Client: My starting design is a 94-residue minibinder against a DUF2442 domain-containing protein. How does it sit?

Target sequence: MFARKIRVEYDDNGRTSPCPLKWLDSFSMRNFTNATVFDDTLPLADGQMEIGSSVPLDQLKSAMEDWFRRKGYLPKDSHLSLAENETAQQTTSQ

Starting binder: SKKEQRRKALELKRRMERMYKDVKAEGDEKLEDLYEKFLLAFVNALQNGFSKKDVEEVKKSYRELMKEAKKHGKKLERKIEKIFEAFEKIAAMS

In silico complex, binder last:
Amino acid sequence: MFARKIRVEYDDNGRTSPCPLKWLDSFSMRNFTNATVFDDTLPLADGQMEIGSSVPLDQLKSAMEDWFRRKGYLPKDSHLSLAENETAQQTTSQ
Amino acid sequence: SKKEQRRKALELKRRMERMYKDVKAEGDEKLEDLYEKFLLAFVNALQNGFSKKDVEEVKKSYRELMKEAKKHGKKLERKIEKIFEAFEKIAAMS
Repeated sequence: MFARKIRVEYDDNGRTSPCPLKWLDSFSMRNFTNATVFDDTLPLADGQMEIGSSVPLDQLKSAMEDWFRRKGYLPKDSHLSLAENETAQQTTSQ
Repeated sequence: SKKEQRRKALELKRRMERMYKDVKAEGDEKLEDLYEKFLLAFVNALQNGFSKKDVEEVKKSYRELMKEAKKHGKKLERKIEKIFEAFEKIAAMS
């Protein structure tokens, strides 16, 4: 069993801030993309979540941005930054 | 202990997020929004240590959710009741 740990941050008026846990939980619960099957996501804290899949980060980023924009959390012109964390448990990408 | 409370709260959060598939299957957007409100109230309580104010907000969101959930049958109603019962046990650990 493996899990990928990622940092999820957003442009907060010119500064990089961790996405609030509530944003991550809202997305995790409501998975909006029909084109990509996401395994369970597990938000852990502000800007931190585990994902249990080999989902491409670009697709996850786009899906999260779309949802956050719909919710009014993220301005239209702001983007997320997703970065894989190499701690605790490594993911195997092939 | 506070650490044990947080551990159990994170476990319950995972249960709530996984159960969203059952909620979504009902096809009722109001139910989905109320369930999300309930989850996010719980997340707020978790992040703030289960203050009396935050616990009351979870209870309020639960009551609103249950009014809508009753339209969808006793099976779903019971599942949400079990989640709330687990919440009450966790909140009592404070």

Consultant: Its first two helices lie against a helical stretch of the target. Binder E17, Y20, Y35, E36 and L39 surround target M29, while binder E32, D33 and E36 form salt bridges with target R30. Further along, binder L40, V43 and Q47 cover the area around target L21 and K22. All the structures and outcomes here are computed predictions, untested by experiment.

Client: Call the best design so far the template. The first candidate swaps E to Q at position 17 and Q to W at position 47. Binder E17 touches target S28 and M29, and binder Q47 touches target L21 and D46. Is binding better or worse?

Consultant: Far worse, as predicted, with no reliable placement on the target. Bulky tryptophan may disrupt the hydrogen bond to target D46, but either swap could be responsible.

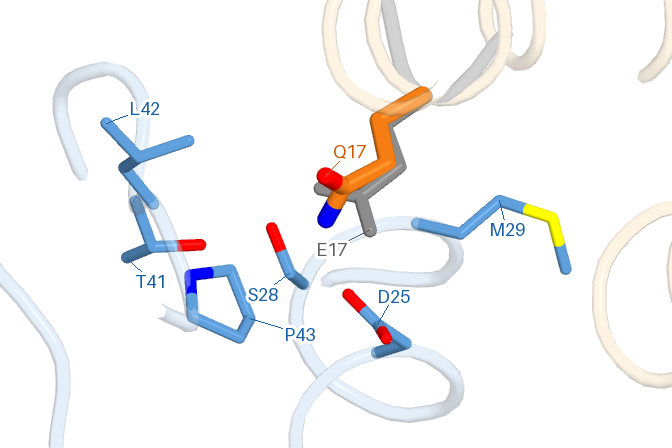
E to Q at position 17 is overlaid on the earlier pose, with the old side chain gray, the new one orange and target residues, including D25, S28 and M29, blue. In every panel, a dashed line is a polar contact in that particular model; the description keeps to bonds found in a majority of the models.

Client: Any benefit from R to M at position 14, where the first helix rests against target L42?

Consultant: None. It's a large predicted liability, and no clear binding mode emerges. Methionine could pack against leucine too, so arginine's charge or reach probably matters.

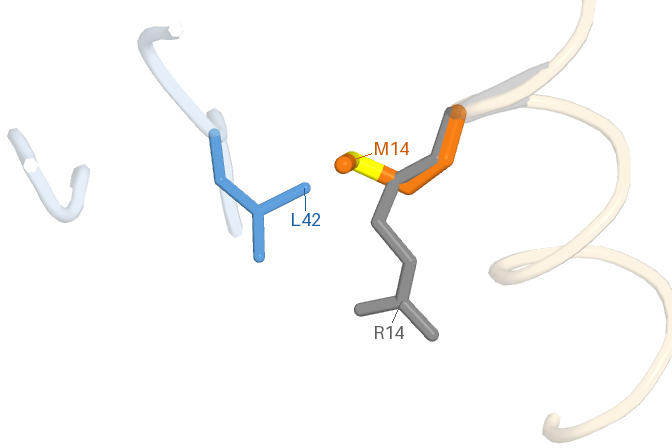
R to M at position 14 is shown on the earlier pose beside target L42.

Client: Take E to M at position 36 with V to Y at position 43. Binder E36 hydrogen-bonds to target S26 and pairs with target R30 and K71; binder V43 touches target L21, K22 and D25. Stronger or weaker?

Consultant: Weaker in the prediction, with an uncertain placement. Methionine cannot form those salt bridges, and tyrosine may be too large for valine's space.

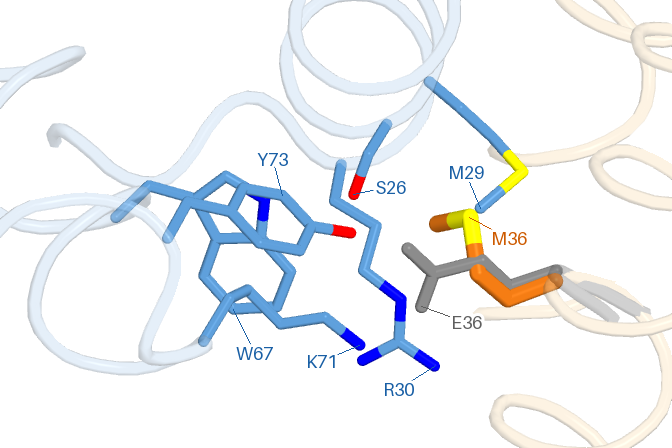
E to M at position 36 is shown on the earlier pose near target S26, R30 and K71.

Client: Suppose I introduce R to Q at position 14 and L to S at position 39, replacing residues that touch target L42 and M29, respectively. What happens?

Consultant: Predicted binding drops sharply, leaving no dependable pose. Glutamine removes a charge and serine removes hydrophobic cover from target M29, and either could hurt.

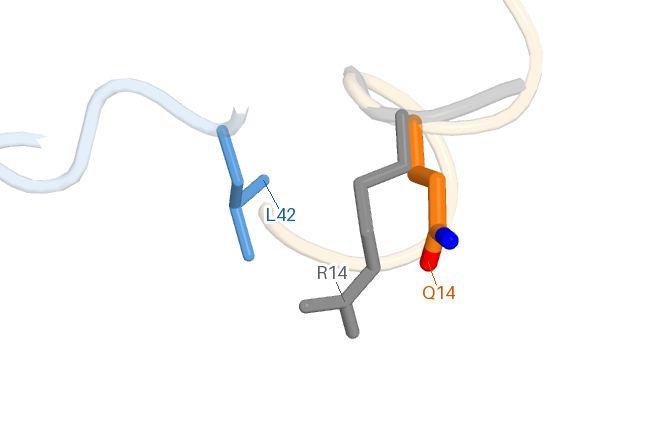
R to Q at position 14 is overlaid on the earlier pose beside target L42.

Client: Should L to A at position 40 with A to E at position 86 bind worse? Binder L40 lies against target K22, while binder A86, on the fourth helix, has no lasting target contact.

Consultant: Yes, it is expected to bind worse than the template, and its position is unresolved. Alanine may be too short to meet the lysine's hydrocarbon stem, though this pair doesn't separate the swaps.

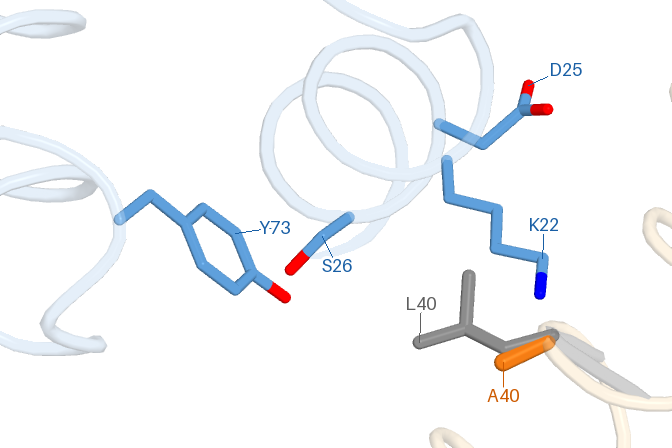
L to A at position 40 is shown on the earlier pose near target K22, D25 and S26.

Client: Then tell me whether L to A at position 40 alone, at that same contact with target K22, is better or worse than the template.

Consultant: Far worse by prediction, again without a settled pose. This isolates the leucine and suggests that its packing helps seat the second helix.

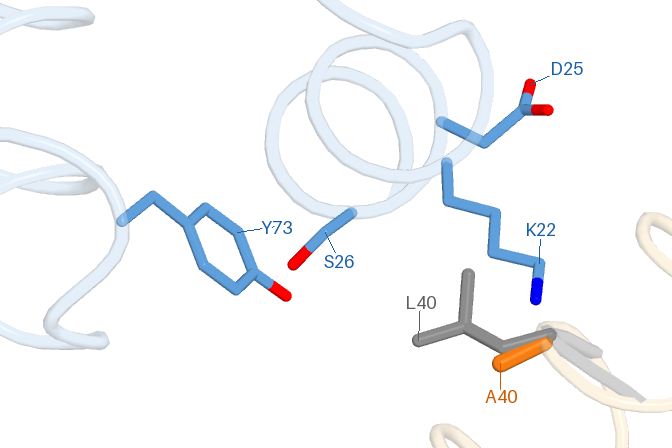
The single swap of L to A at position 40 is overlaid on the earlier pose near target K22 and Y73.

Client: Any benefit from Y to F at position 20? That first-helix ring lies against target M29 and R30.

Consultant: Yes, a predicted benefit, and this candidate becomes the template. Phenylalanine keeps both contacts and lacks only the hydroxyl. That polar group may be costly to bury here, although the contacts themselves don't explain the gain.

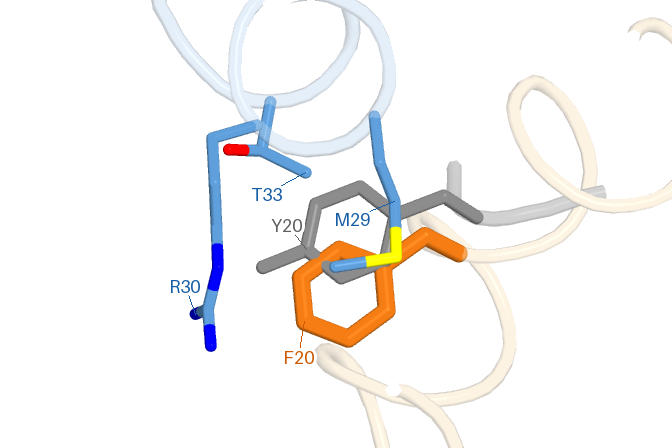
Y to F at position 20 appears with target M29, R30 and T33.

Client: Now take F back to Y at position 20, against target M29 and R30, plus A to E at position 86, away from the interface. Stronger or weaker?

Consultant: Much weaker, as modelled, with no trustworthy pose. The restored hydroxyl is the likely cause, since the single swap already favors phenylalanine.

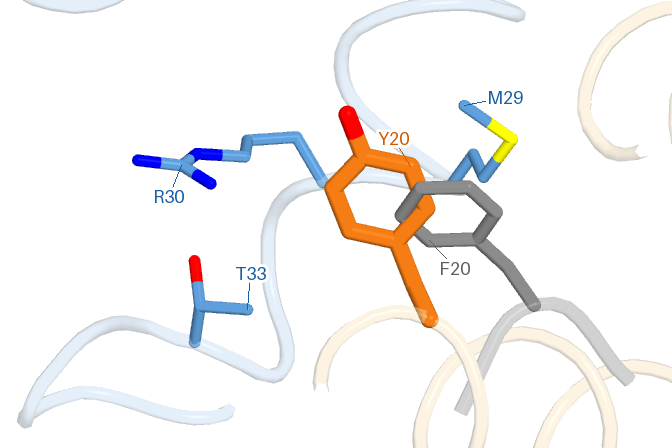
F to Y at position 20 appears with target M29, R30 and T33.

Client: What happens if I introduce L to S at position 40, where the leucine meets target K22?

Consultant: Predicted binding decreases. The binder adopts a different pose, in which the serine only grazes target F32. Like alanine, it probably lacks the nonpolar bulk to hold the original arrangement.

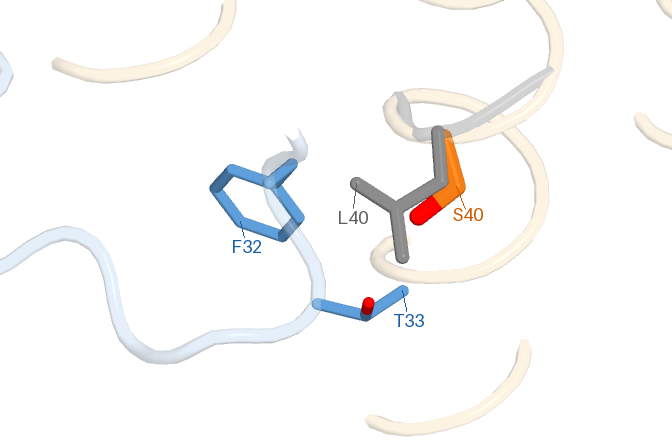
L to S at position 40 appears near target F32 and T33, with the old binder overlaid on the new pose.

Client: Should Q to E at position 47 bind worse? The glutamine rests on target L21 and hydrogen-bonds to target D46.

Consultant: Yes, far worse in the prediction, with no clear docking position. Glutamate has a similar shape, but it replaces a hydrogen-bond donor with a negative charge that target D46 probably repels.

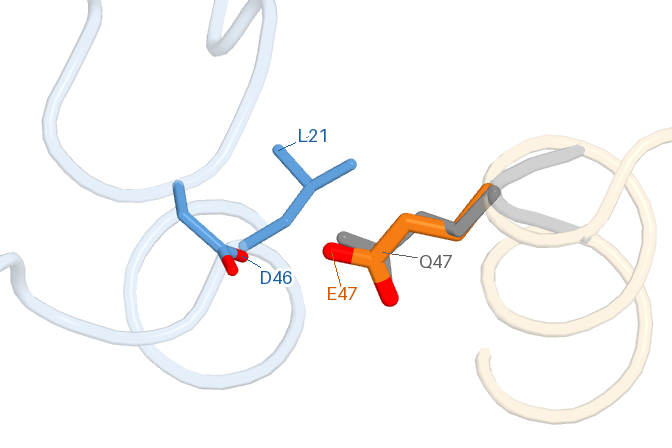
Q to E at position 47 is shown on the earlier pose beside target L21 and D46.

Client: Consider F to I at position 20 with E to F at position 36. Both old residues contact target M29 and R30, and the glutamate also reaches target S26 and K71. Better or worse?

Consultant: Predicted binding is far worse, and the pose is uncertain. Isoleucine lacks the flat ring, and phenylalanine cannot replace the acid's salt bridges, so both may contribute.

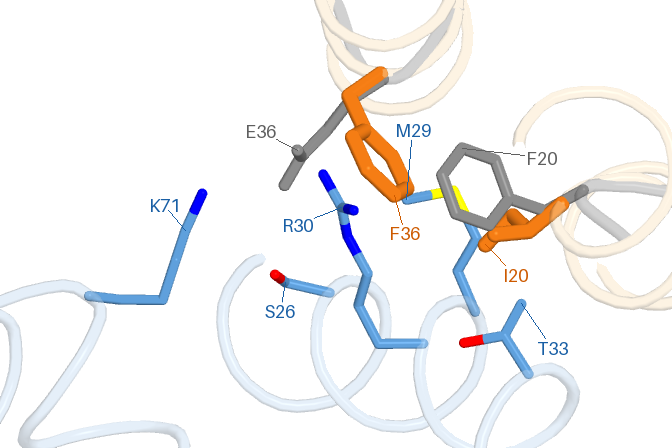
F to I at position 20 and E to F at position 36 are overlaid on the earlier pose near target M29, R30 and K71.

Client: At those same contacts around target M29 and R30, any benefit from F to K at position 20 with E to H at position 36?

Consultant: None. The pair is a large predicted liability and gives no reliable complex. Adding a positive charge while removing a negative one probably suits target R30 poorly.

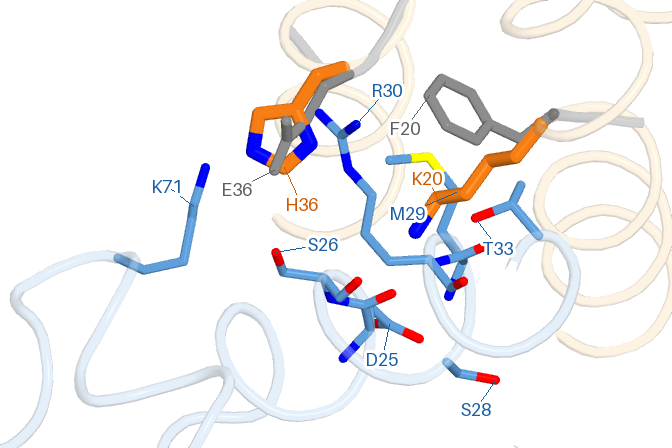
F to K at position 20 and E to H at position 36 are overlaid on the earlier pose near target S26, M29 and R30.

Client: Next is E to K at position 17 with E to A at position 77. Binder E17 hydrogen-bonds to target S28 and touches target M29 and the similarly charged D25. Binder E77, on the fourth helix, makes no consistent contact. Stronger or weaker?

Consultant: Stronger by prediction, so both swaps enter the template. Binder K17 keeps the bond to target S28, packs against target S28 and M29, and hydrogen-bonds to the backbone of target T41. Removing an acid beside target D25 may help, but neither swap can take the credit alone.

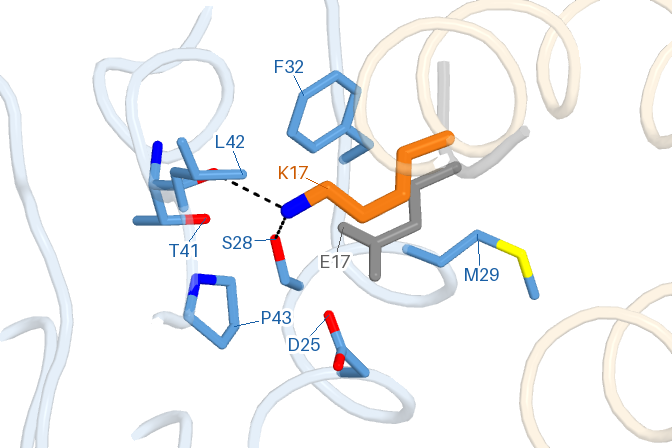
E to K at position 17 appears with target D25, S28, M29 and T41.

Client: Suppose I introduce K to H at position 21 and E to M at position 36. Binder K21 has no stable target contact, while binder E36 still bridges to target R30 and K71. What happens?

Consultant: Predicted binding falls steeply, with no convincing placement. The lost salt bridges are the likelier cause, though histidine could contribute.

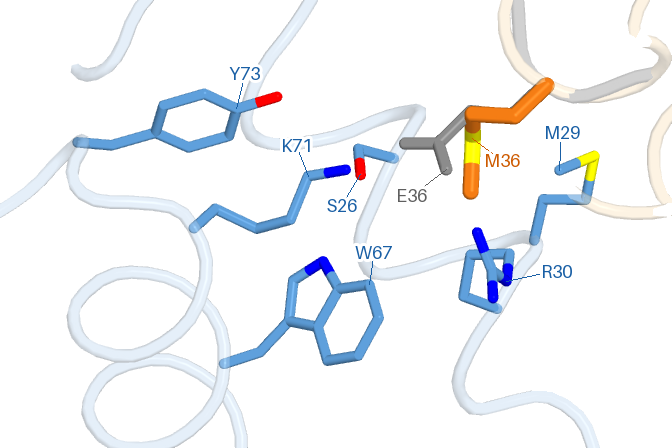
E to M at position 36 is shown on the earlier pose near target M29, R30 and K71.

Client: Should K back to E at position 17, with N to D at position 44, bind worse? Binder K17 contacts target S28, M29 and T41, and binder N44, on the second helix, only brushes target K22.

Consultant: No, it is predicted to bind better, and it becomes the template. Binder D44 packs against target K22 and forms a salt bridge with it. Binder E17 again touches target D25, S28 and M29, and binder R14 gains contact with target L42. The new salt bridge plausibly outweighs any repulsion from target D25, but the swaps aren't separated.

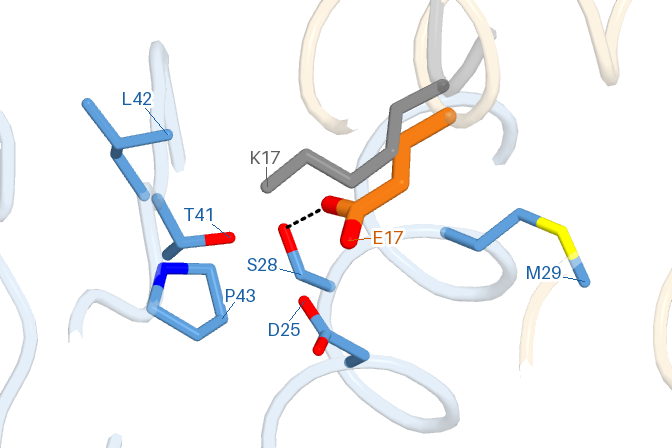
K to E at position 17 appears with target D25, S28, M29 and L42.

Client: Tell me whether E to R at position 17 alone is better or worse, given that glutamate's place beside target D25, S28 and M29.

Consultant: Worse, as predicted. Arginine hydrogen-bonds to target S28 and the backbone of target T41, and leans on target L42. However, binder R14 loses target L42, and binder K21 loses a contact it has in this template with target T33. The long side chain may displace its neighbors, so a positive charge near target D25 isn't automatically helpful.

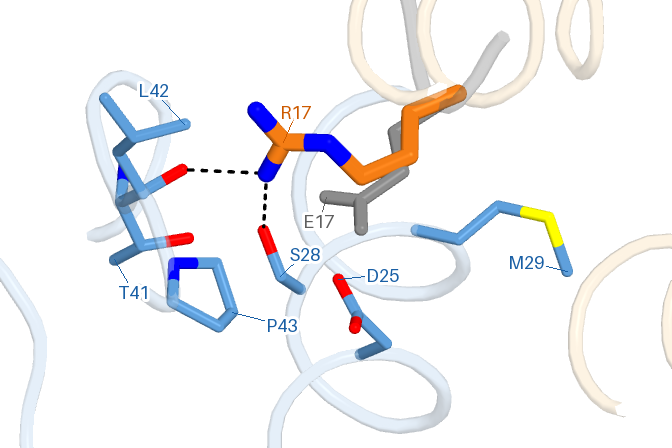
E to R at position 17 appears with target D25, S28, T41 and L42.

Client: Any benefit from A to E at position 86 alone? The alanine has no regular contact with the target.

Consultant: No predicted benefit and no harm, so the template stays. The glutamate makes no lasting contact either, which probably explains why it matters so little here.

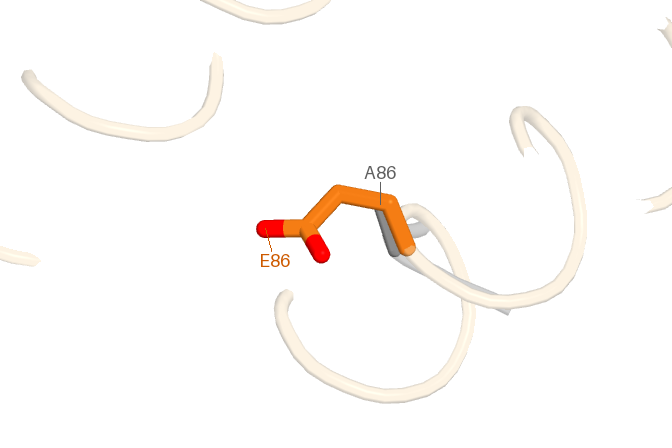
A to E at position 86 is shown with no target residue close enough to draw.

Client: Take R to K at position 18 with E to Y at position 36. Binder R18 lies on target F32 and pairs with target D40; binder E36 engages target S26, M29, R30 and K71. Stronger or weaker?

Consultant: Much weaker in the prediction, with no well-defined pose. Lysine preserves arginine's charge, whereas tyrosine removes the acid and adds bulk. That makes position 36 the likelier cause, without excluding position 18.

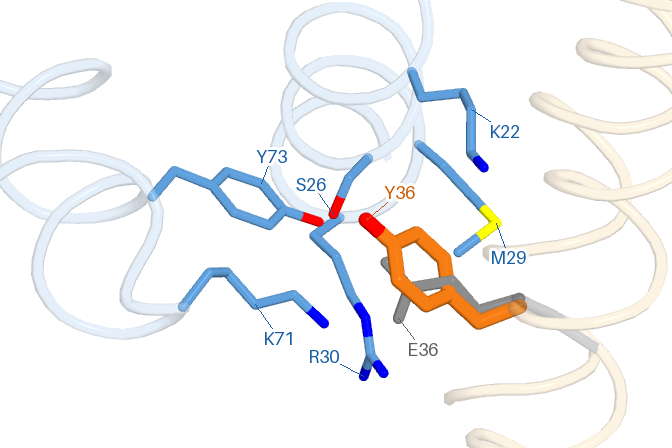
E to Y at position 36 is overlaid on the earlier pose near target S26, R30 and K71.

Client: Which design is best overall?

Consultant: The current template, which is predicted to bind far better than the start and has a confidently modelled interface. It carries Y to F at position 20, N to D at position 44 and E to A at position 77.

Final binder: SKKEQRRKALELKRRMERMFKDVKAEGDEKLEDLYEKFLLAFVDALQNGFSKKDVEEVKKSYRELMKEAKKHGKKLARKIEKIFEAFEKIAAMS

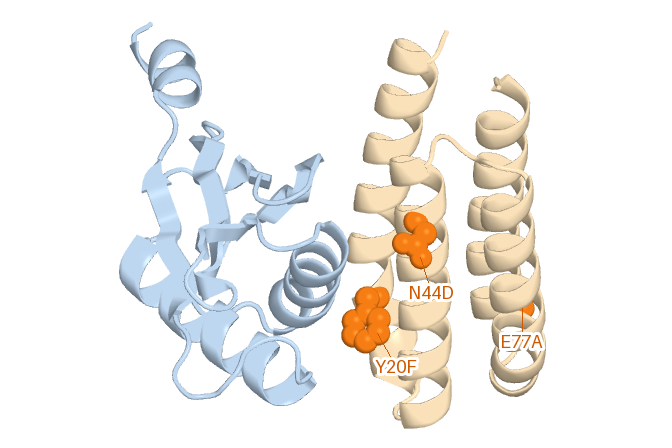
The final complex shows the target in pale blue and the binder in pale orange, with side chains that differ from the start as orange spheres.

Client: So what does this target want from a binder?

Consultant: The predictions favor nonpolar packing around target M29, bordered by matched charges. On the binder's first helix, that means phenylalanine over tyrosine at position 20, against target M29, R30 and T33, and arginine at position 14, which reaches target L42 and D40 in the final design. Position 17 hydrogen-bonds to target S28 with either charge, but glutamate beats arginine in the direct comparison.

On the second helix, they favor leucine at position 40 and aspartate at position 44 against target K22, glutamate at position 36 for target R30 and K71, and glutamine at position 47 beside target D46. Binder L39 and V43 add hydrophobic packing. The evidence for positions 36, 39, 43 and 44 comes only from paired swaps, so it is less certain.

The predictions argue against shrinking binder L40, placing an acid at position 47, or giving up the charges of binder R14 and E36.